# Nanobody variants against a bacterial cupin

A glutamate on a loop of the target, a bacterial cupin, stood out in the binding site: the starting nanobody surrounded it with charged, aromatic and aliphatic side chains. None of these nanobodies was made or assayed, and all structures and outcomes are computed predictions.

Target sequence: MKDIEIVPFPPSGYHPLVDFESWRVAVLRPCEDLLPENLNHLQKHLYTDEVFVLLSGKCALYTAGCEEIPGDIVKTEMRLHEVYNVKKGVWHTHTLCEDAEVLIIENQDTGDENSPKYPLSKDMHNRILELEKE

Starting nanobody: QLQLVESGGGLVQAGGSLRLSCTASGSAIKMGWFRQGPGKEREFVAVIYLRSGRTYYVDSVKGRFTISRDNAKNTLYLQMNSLKSEDTAVYYCAAAGYFSKDYDYWGKGTRVTVSS

Modelled complex:
């Protein structure tokens, strides 16, 4: 047994890297489904905040409030050396550039069963695409 | 690898009870139950996250079904009470391993038939 467990980053998408007790460390890398033109839903987590830290590249966070139905979409461009804590219950998604790497911290017991999805309407999707150009 | 073996299915009258069991050969992040009724897609029933003990249920079974685990026996249970004919299905035990968000391992299923 090694004193330090070393887990390499997978090549694409969302992947848990460490699961311990109540917390999880994961990595988010770009993939086909996360291309701005291919986004199809917002998600919220009912029982966890979700911390995002940009490690390289570019990533934008899109949030739409915490009501039952998503509200106005707001873009937050991530910067290096900052911690972005998306609060539990907030509708969100993200876009990543080709070489983006983002570290994620959240509760270990997080999954589809406690993370509702809301389909992007044409208007909501177009709003994200407009914001991507800014 | 993780192997899952379900048992406890059978024929029961509406309003009755049944307990399903699933033995696991290894460790998992979460374990759950899914079901597939005749001509339907497989649907989520219940899950337990093994470290926290937190559980989640599909709305149609809340208050009637209880998921639990015996850590010493590495066995998952589903207690099904107040059974209805719409609960008739093949029930599958499922588990997610390390480094996975989704269920990677599935049992063969156990049949539950609720007669009206």
């Amino acid at each position: 047994m090694k004193d330090i467990e070393i887990v390499p980053f997978p090549p694409s998408g969302y992947h848990p890297l460490v699961d311990f007790e109540s917390w999880r460390v994961a990595v988010l890398r770009p993939c086909e489904d996360l291309l701005p033109e291919n986004l199809n839903h917002l998600q919220k987590h009912l029982y966890t905040d979700e911390v995002f830290v940009l490690l390289s590249g570019k990533c934008a966070l899109y949030t739409a409030g915490c009501e039952e139905i998503p509200g106005d979409i707001v873009k937050t461009e991530m910067r290096l050396h900052e911690v972005y804590n998306v609060k539990k219950g907030v509708w969100h998604t993200h876009t990543l550039c080709e070489d983006a790497e983002v570290l994620i911290i959240e509760n270990q017991d997080t999954g589809d069963e406690n993370s509702p999805k809301y389909p992007l309407s044409k208007d909501m999707h177009n709003r994200i695409l407009e914001l991507e150009k800014e | 690898q993780l192997q899952l073996v379900e048992s406890g299915g059978g024929l029961v009258q509406a309003g009755g009870s049944l307990r399903l069991s699933c033995t696991a050969s290894g460790s998992a992040i979460k374990m759950g139950w899914f079901r597939q009724g005749p001509g339907k897609e497989r649907e989520f029933v219940a899950v337990i996250y093994l470290r926290s003990g937190r559980t989640y249920y599909v709305d149609s079974v809340k208050g009637r079904f209880t998921i639990s685990r015996d850590n010493a026996k590495n066995t998952l249970y589903l207690q099904m009470n107040s059974l209805k004919s719409e609960d008739t299905a093949v029930y599958y035990c499922a588990a997610a391993g390390y480094f996975s968000k989704d269920y990677d391992y599935w049992g063969k299923g156990t049949r539950v038939t609720v007669s009206s």

That glutamate, E113, shared an acidic loop with target Q108 and D109, while target D19 and E21 formed another acidic patch. Residues are numbered sequentially along each chain, without an antibody scheme. Each variant was compared with the template, meaning the best design up to that point.

## 1. Y103K

Binder Y103 lay against target E113 and hydrogen-bonded to it. With lysine there, the variant ranked worse and was dropped. It could not be placed reliably, but the result suggests that a flexible positive charge was a poor substitute for a ring-mounted hydroxyl, even beside a glutamate.

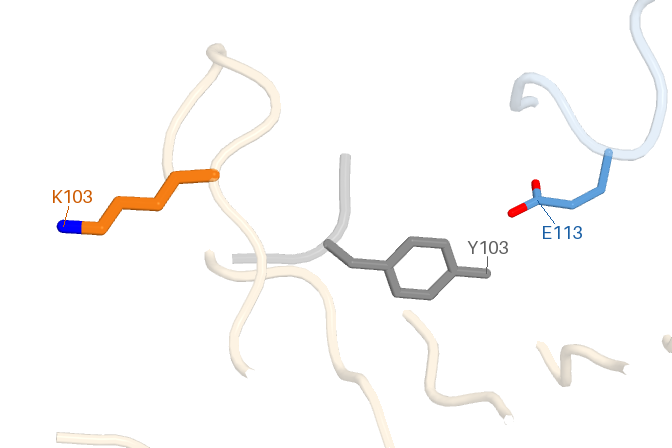
Y103K is overlaid on the template's pose near target E113, with the old side chain gray, the new one orange and the target blue. Each close-up shows one of several predicted models, with close polar atoms joined by dashes; some don't hold up in repeat predictions, and the text doesn't count them.

## 2. V47H and Y56A

Binder V47 touched target E113, while binder Y56 rested on target Y47, E113 and N114 and hydrogen-bonded to the last. Together the mutations were expected to hurt, so the template stayed. No dependable pose emerged; removing the ring, crowding E113 with histidine, or both could have been responsible.

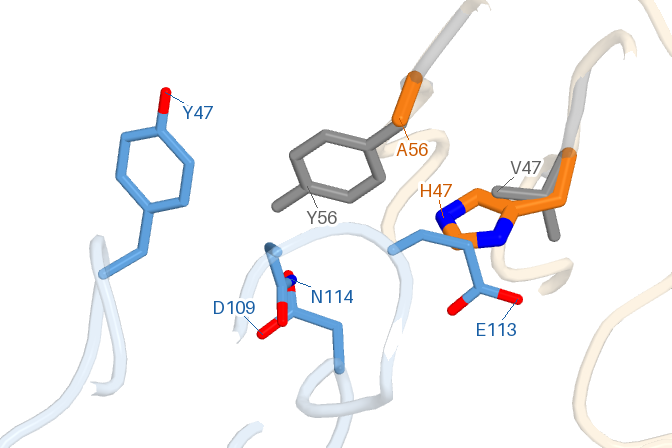
V47H and Y56A are overlaid on the template's pose beside target Y47, D109, E113 and N114.

## 3. R51D and R54I

Binder R51 leaned on target E21, and binder R54 formed a salt bridge with target D109. Replacing both gave a variant that ranked worse and was set aside. Its placement was uncertain, though trading two positive charges for an acid and a hydrocarbon plausibly suited this acidic surface poorly.

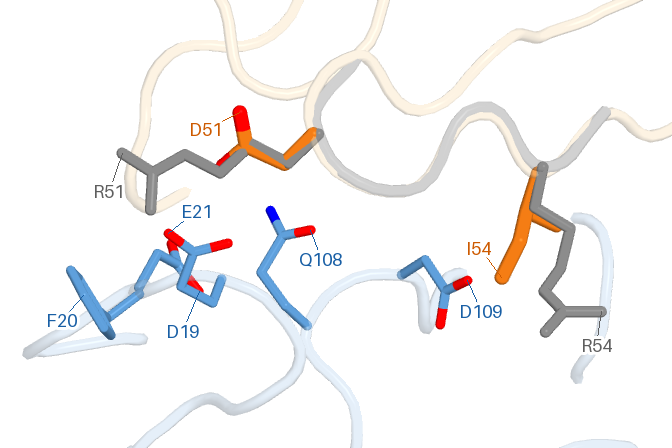
R51D and R54I are overlaid on the template's pose near target D19, E21, Q108 and D109.

## 4. Y98R

Binder Y98 had no consistent contact with the target. Arginine ranked better, and this variant became the template. R98 formed a salt bridge with target E5, so the gain probably came from a long, positive side chain reaching an acid that had gone unused.

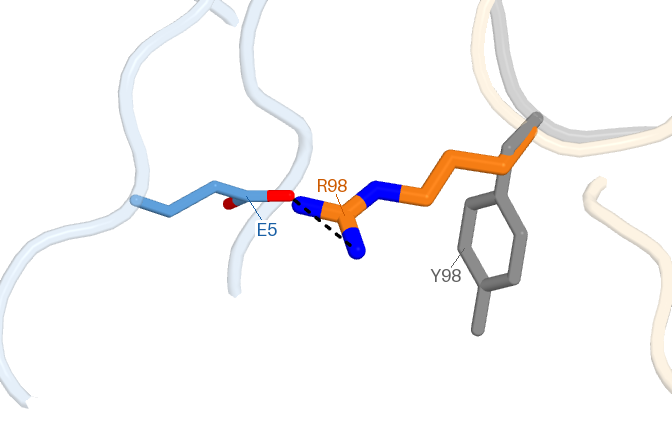
Y98R is shown with target E5.

## 5. Y49H

Binder Y49 lay across target D109 and T110, hydrogen-bonding to E113 and the backbone of G111. The change to histidine was expected to hurt and was not kept. The model gave no trustworthy pose, but a smaller, more polar ring may have covered the loop less well.

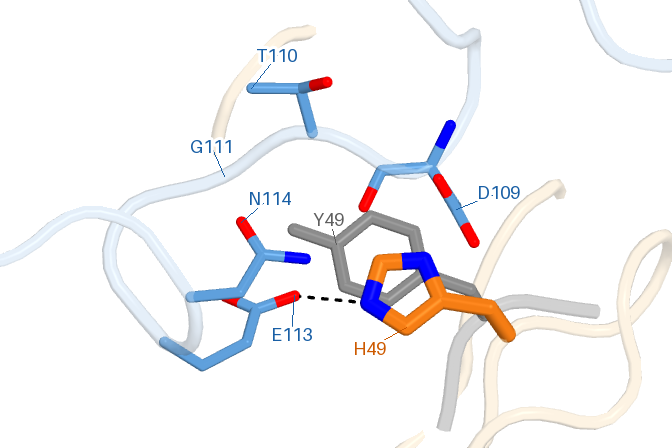
Y49H is shown with target D109, T110, G111, E113 and N114.

## 6. R51G

In the current template, binder R51 touched target E21 and Q108 and made a salt bridge with E21. The glycine variant ranked far better and took over as template.

The backbones of binder G51 and I29 now hydrogen-bonded to target Q108, and binder Y49 also touched it. Binder S52 gave up its contacts with target D109 and gained a hydrogen bond between its backbone and that of target E21. Removing the long side chain apparently let the binder's loop settle into backbone contacts worth more than the salt bridge.

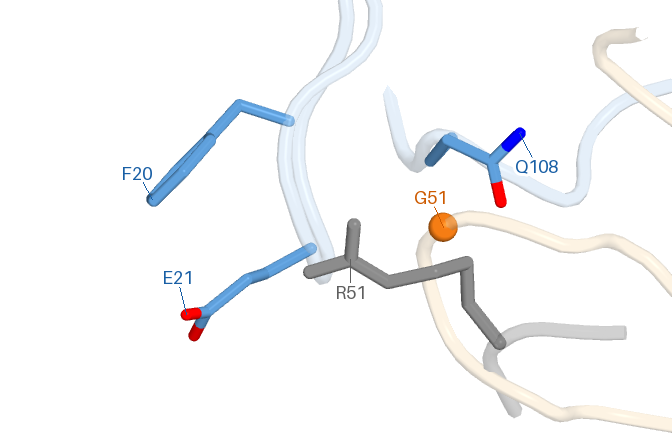
R51G is shown with target F20, E21 and Q108.

## 7. K30T

Binder K30 formed a salt bridge with target E113. Threonine ranked far worse, and lysine stayed. Although the variant's position was unresolved, a short, neutral side chain would probably have left E113 enclosed without its balancing charge.

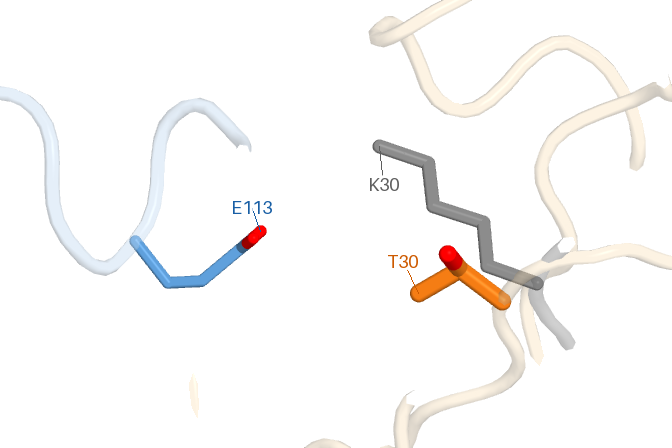
K30T is shown with target E113.

## 8. G51M

Binder G51 met target Q108 through a backbone hydrogen bond. Methionine was expected to hurt badly and was rejected. M51 touched target D19 and Q108, and binder S52 regained its hydrogen bond to target D109. However, binder I29 lost its contacts with D19 and Q108, and binder Y49 no longer reached Q108. A long side chain seemed to undo much of the fit that glycine had allowed.

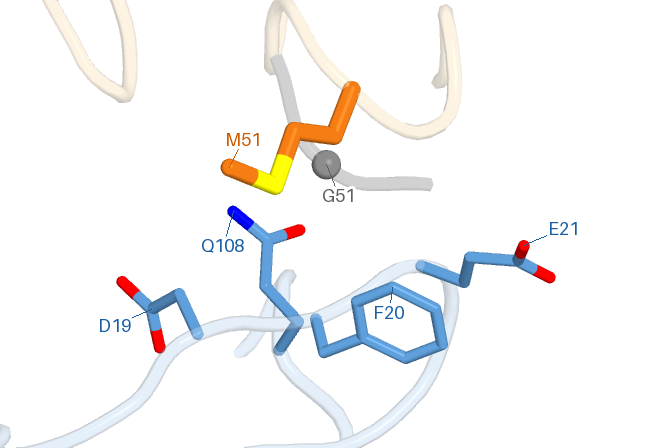
G51M is shown with target D19, F20, E21 and Q108.

## 9. I29Y

Binder I29 rested against target D19, with its backbone hydrogen-bonded to target Q108. The tyrosine variant ranked far worse, leaving the template unchanged. No reliable structure was obtained; the larger ring may have been too bulky for the space beside D19.

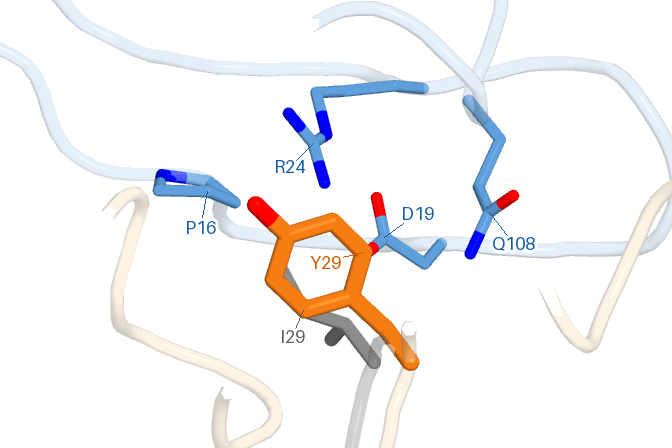
I29Y is shown with target P16, D19, R24 and Q108.

## 10. G51P and R54K

Binder G51 had its backbone bond to target Q108, while binder R54 lay against target D109 in a salt bridge. The double mutation was expected to help, and both changes entered the template.

P51 nestled against target D19, F20, E21 and Q108, and K54 still touched D109 without the salt bridge. Binder I29 gained contact with target P16, as did binder S52 with target Q108. The compact proline may have filled space and stiffened the loop without pushing it away, but neither mutation was tried alone, so the credit cannot be divided.

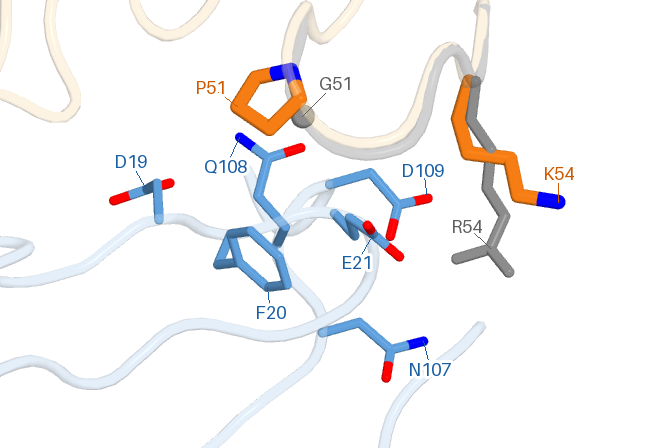
G51P and R54K are shown with target D19, F20, E21, Q108 and D109.

## 11. S100T

Binder S100 only grazed target P16. Threonine ranked about the same, so serine was retained. T100 brushed P16 just as lightly, and binder I29 lost its contact there. The position appeared too peripheral for an added methyl group to matter.

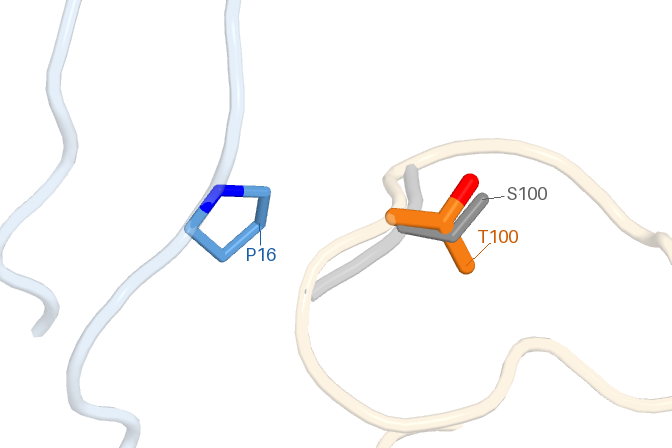
S100T is shown with target P16.

## 12. V47Y and Y56H

Binder V47 sat against target E113. Binder Y56 touched target Y47 and N114 and hydrogen-bonded to D109 and N114. This pair ranked far worse and was discarded. With no credible pose, crowding at binder position 47 and shortened reach at 56 both remained possible explanations.

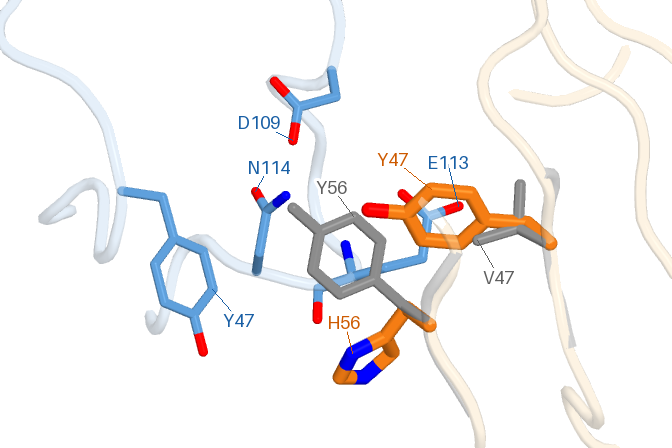
V47Y and Y56H are overlaid on the template's pose beside target Y47, D109, E113 and N114.

## 13. S52H and K54E

Binder S52 hydrogen-bonded to target Q108 through side chain and backbone, and its backbone also paired with that of target E21. Binder K54 touched target D109. The mutations were expected to hurt severely, and neither was kept. The new contacts could not be established, but histidine may have overfilled a tight spot, and glutamate may have been repelled by D109.

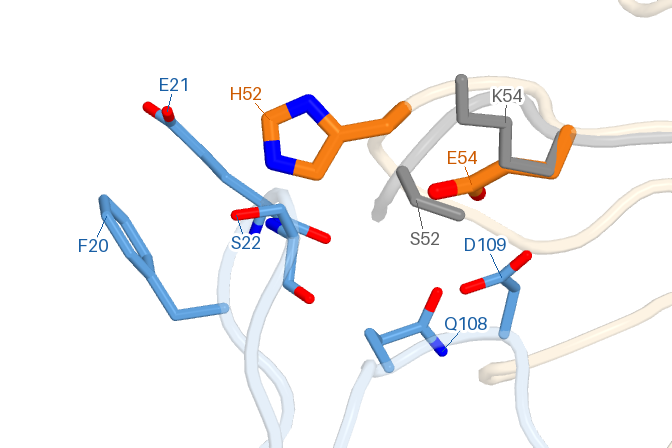
S52H and K54E are overlaid on the template's pose near target F20, E21, S22, Q108 and D109.

## 14. P51R and Y103N

Binder P51 fitted against target D19, F20, E21 and Q108, and binder Y103 hydrogen-bonded to target E113. The template survived this comparison, as the variant ranked far worse. Its pose was uncertain. The result agreed with earlier signs against long side chains at 51 and against losing the tyrosine at 103, without separating the two.

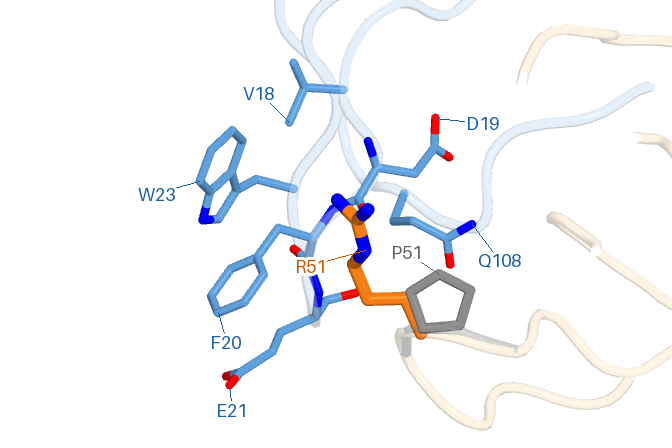
P51R is overlaid on the template's pose near target D19, F20, E21 and Q108.

## 15. K54Y

Binder K54 lay against target D109. Tyrosine was expected to hurt greatly and was not adopted. The model could not position the variant with confidence. The cost may have come from the rigid ring's bulk or from losing positive charge beside the acidic loop, which can matter even without a salt bridge.

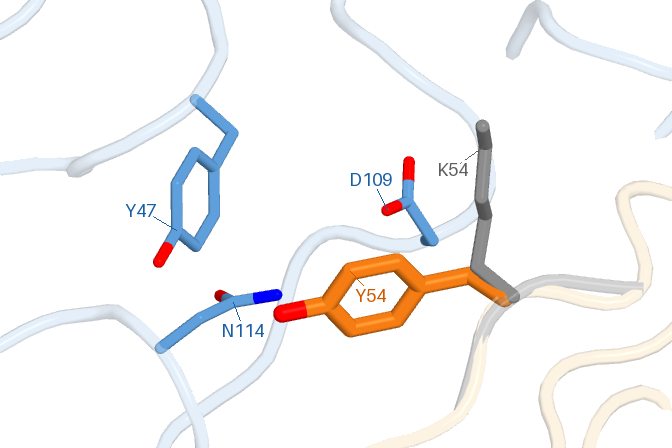
K54Y is overlaid on the template's pose near target Y47, D109 and N114.

## 16. Y49F

Binder Y49 covered target Q108, D109 and T110 and hydrogen-bonded to E113 and the G111 backbone. Phenylalanine left the ranking essentially unchanged, and tyrosine stayed. F49 kept the packing but lost the hydrogen bonds, while binder P51 lost contact with target F20. Taken with Y49H, this suggests that the six-membered ring mattered more than its hydroxyl.

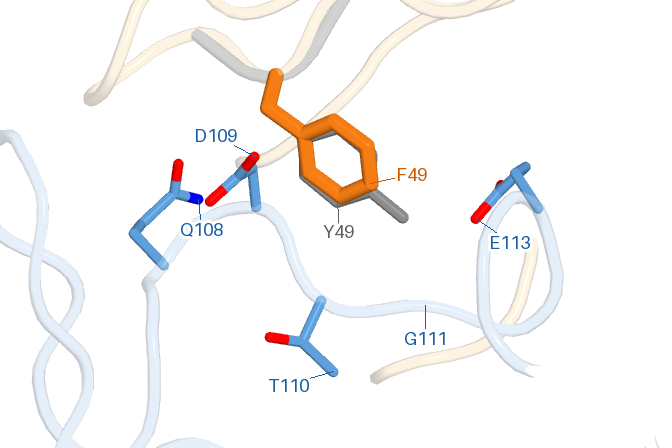
Y49F is shown with target Q108, D109, T110, G111 and E113.

## The best design and what the target wants

Variant 10 was the best overall and ranked far better than the start, with a confidently predicted interface. Its net mutations were R51P, R54K and Y98R.

Final nanobody: QLQLVESGGGLVQAGGSLRLSCTASGSAIKMGWFRQGPGKEREFVAVIYLPSGKTYYVDSVKGRFTISRDNAKNTLYLQMNSLKSEDTAVYYCAAAGRFSKDYDYWGKGTRVTVSS

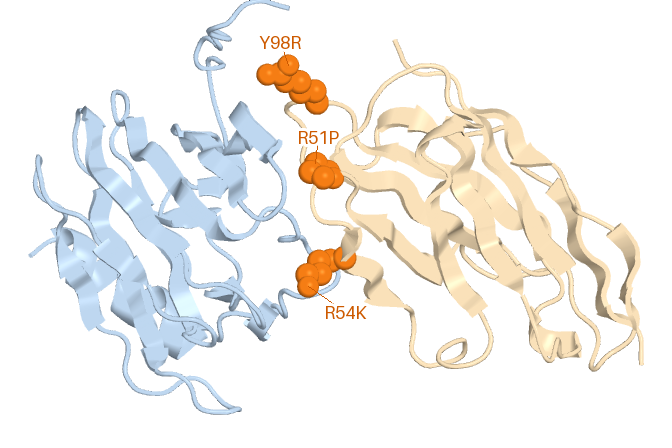
The final complex is shown with the target pale blue, the binder pale orange and the side chains from R51P, R54K and Y98R as orange spheres.

The predictions favored well-placed positive charges on the binder: K30 at target E113, R98 at target E5, and lysine or arginine at 54 beside target D109. Along the target's acidic loop they favored tyrosine or phenylalanine at binder position 49 and tyrosine at 103, together with V47 and Y56, which were only changed as a pair. Near target D19, E21 and Q108, they favored a close fit, with proline or glycine at binder position 51 and with I29 and S52 supplying backbone hydrogen bonds.

They argued against long side chains at binder position 51, even one that made a salt bridge, and against tyrosine at 29 or 54, histidine at 49, lysine at 103 and loss of the charge at 30. Acidic substitutions at 51 and 54 also fared poorly, though each came with another mutation.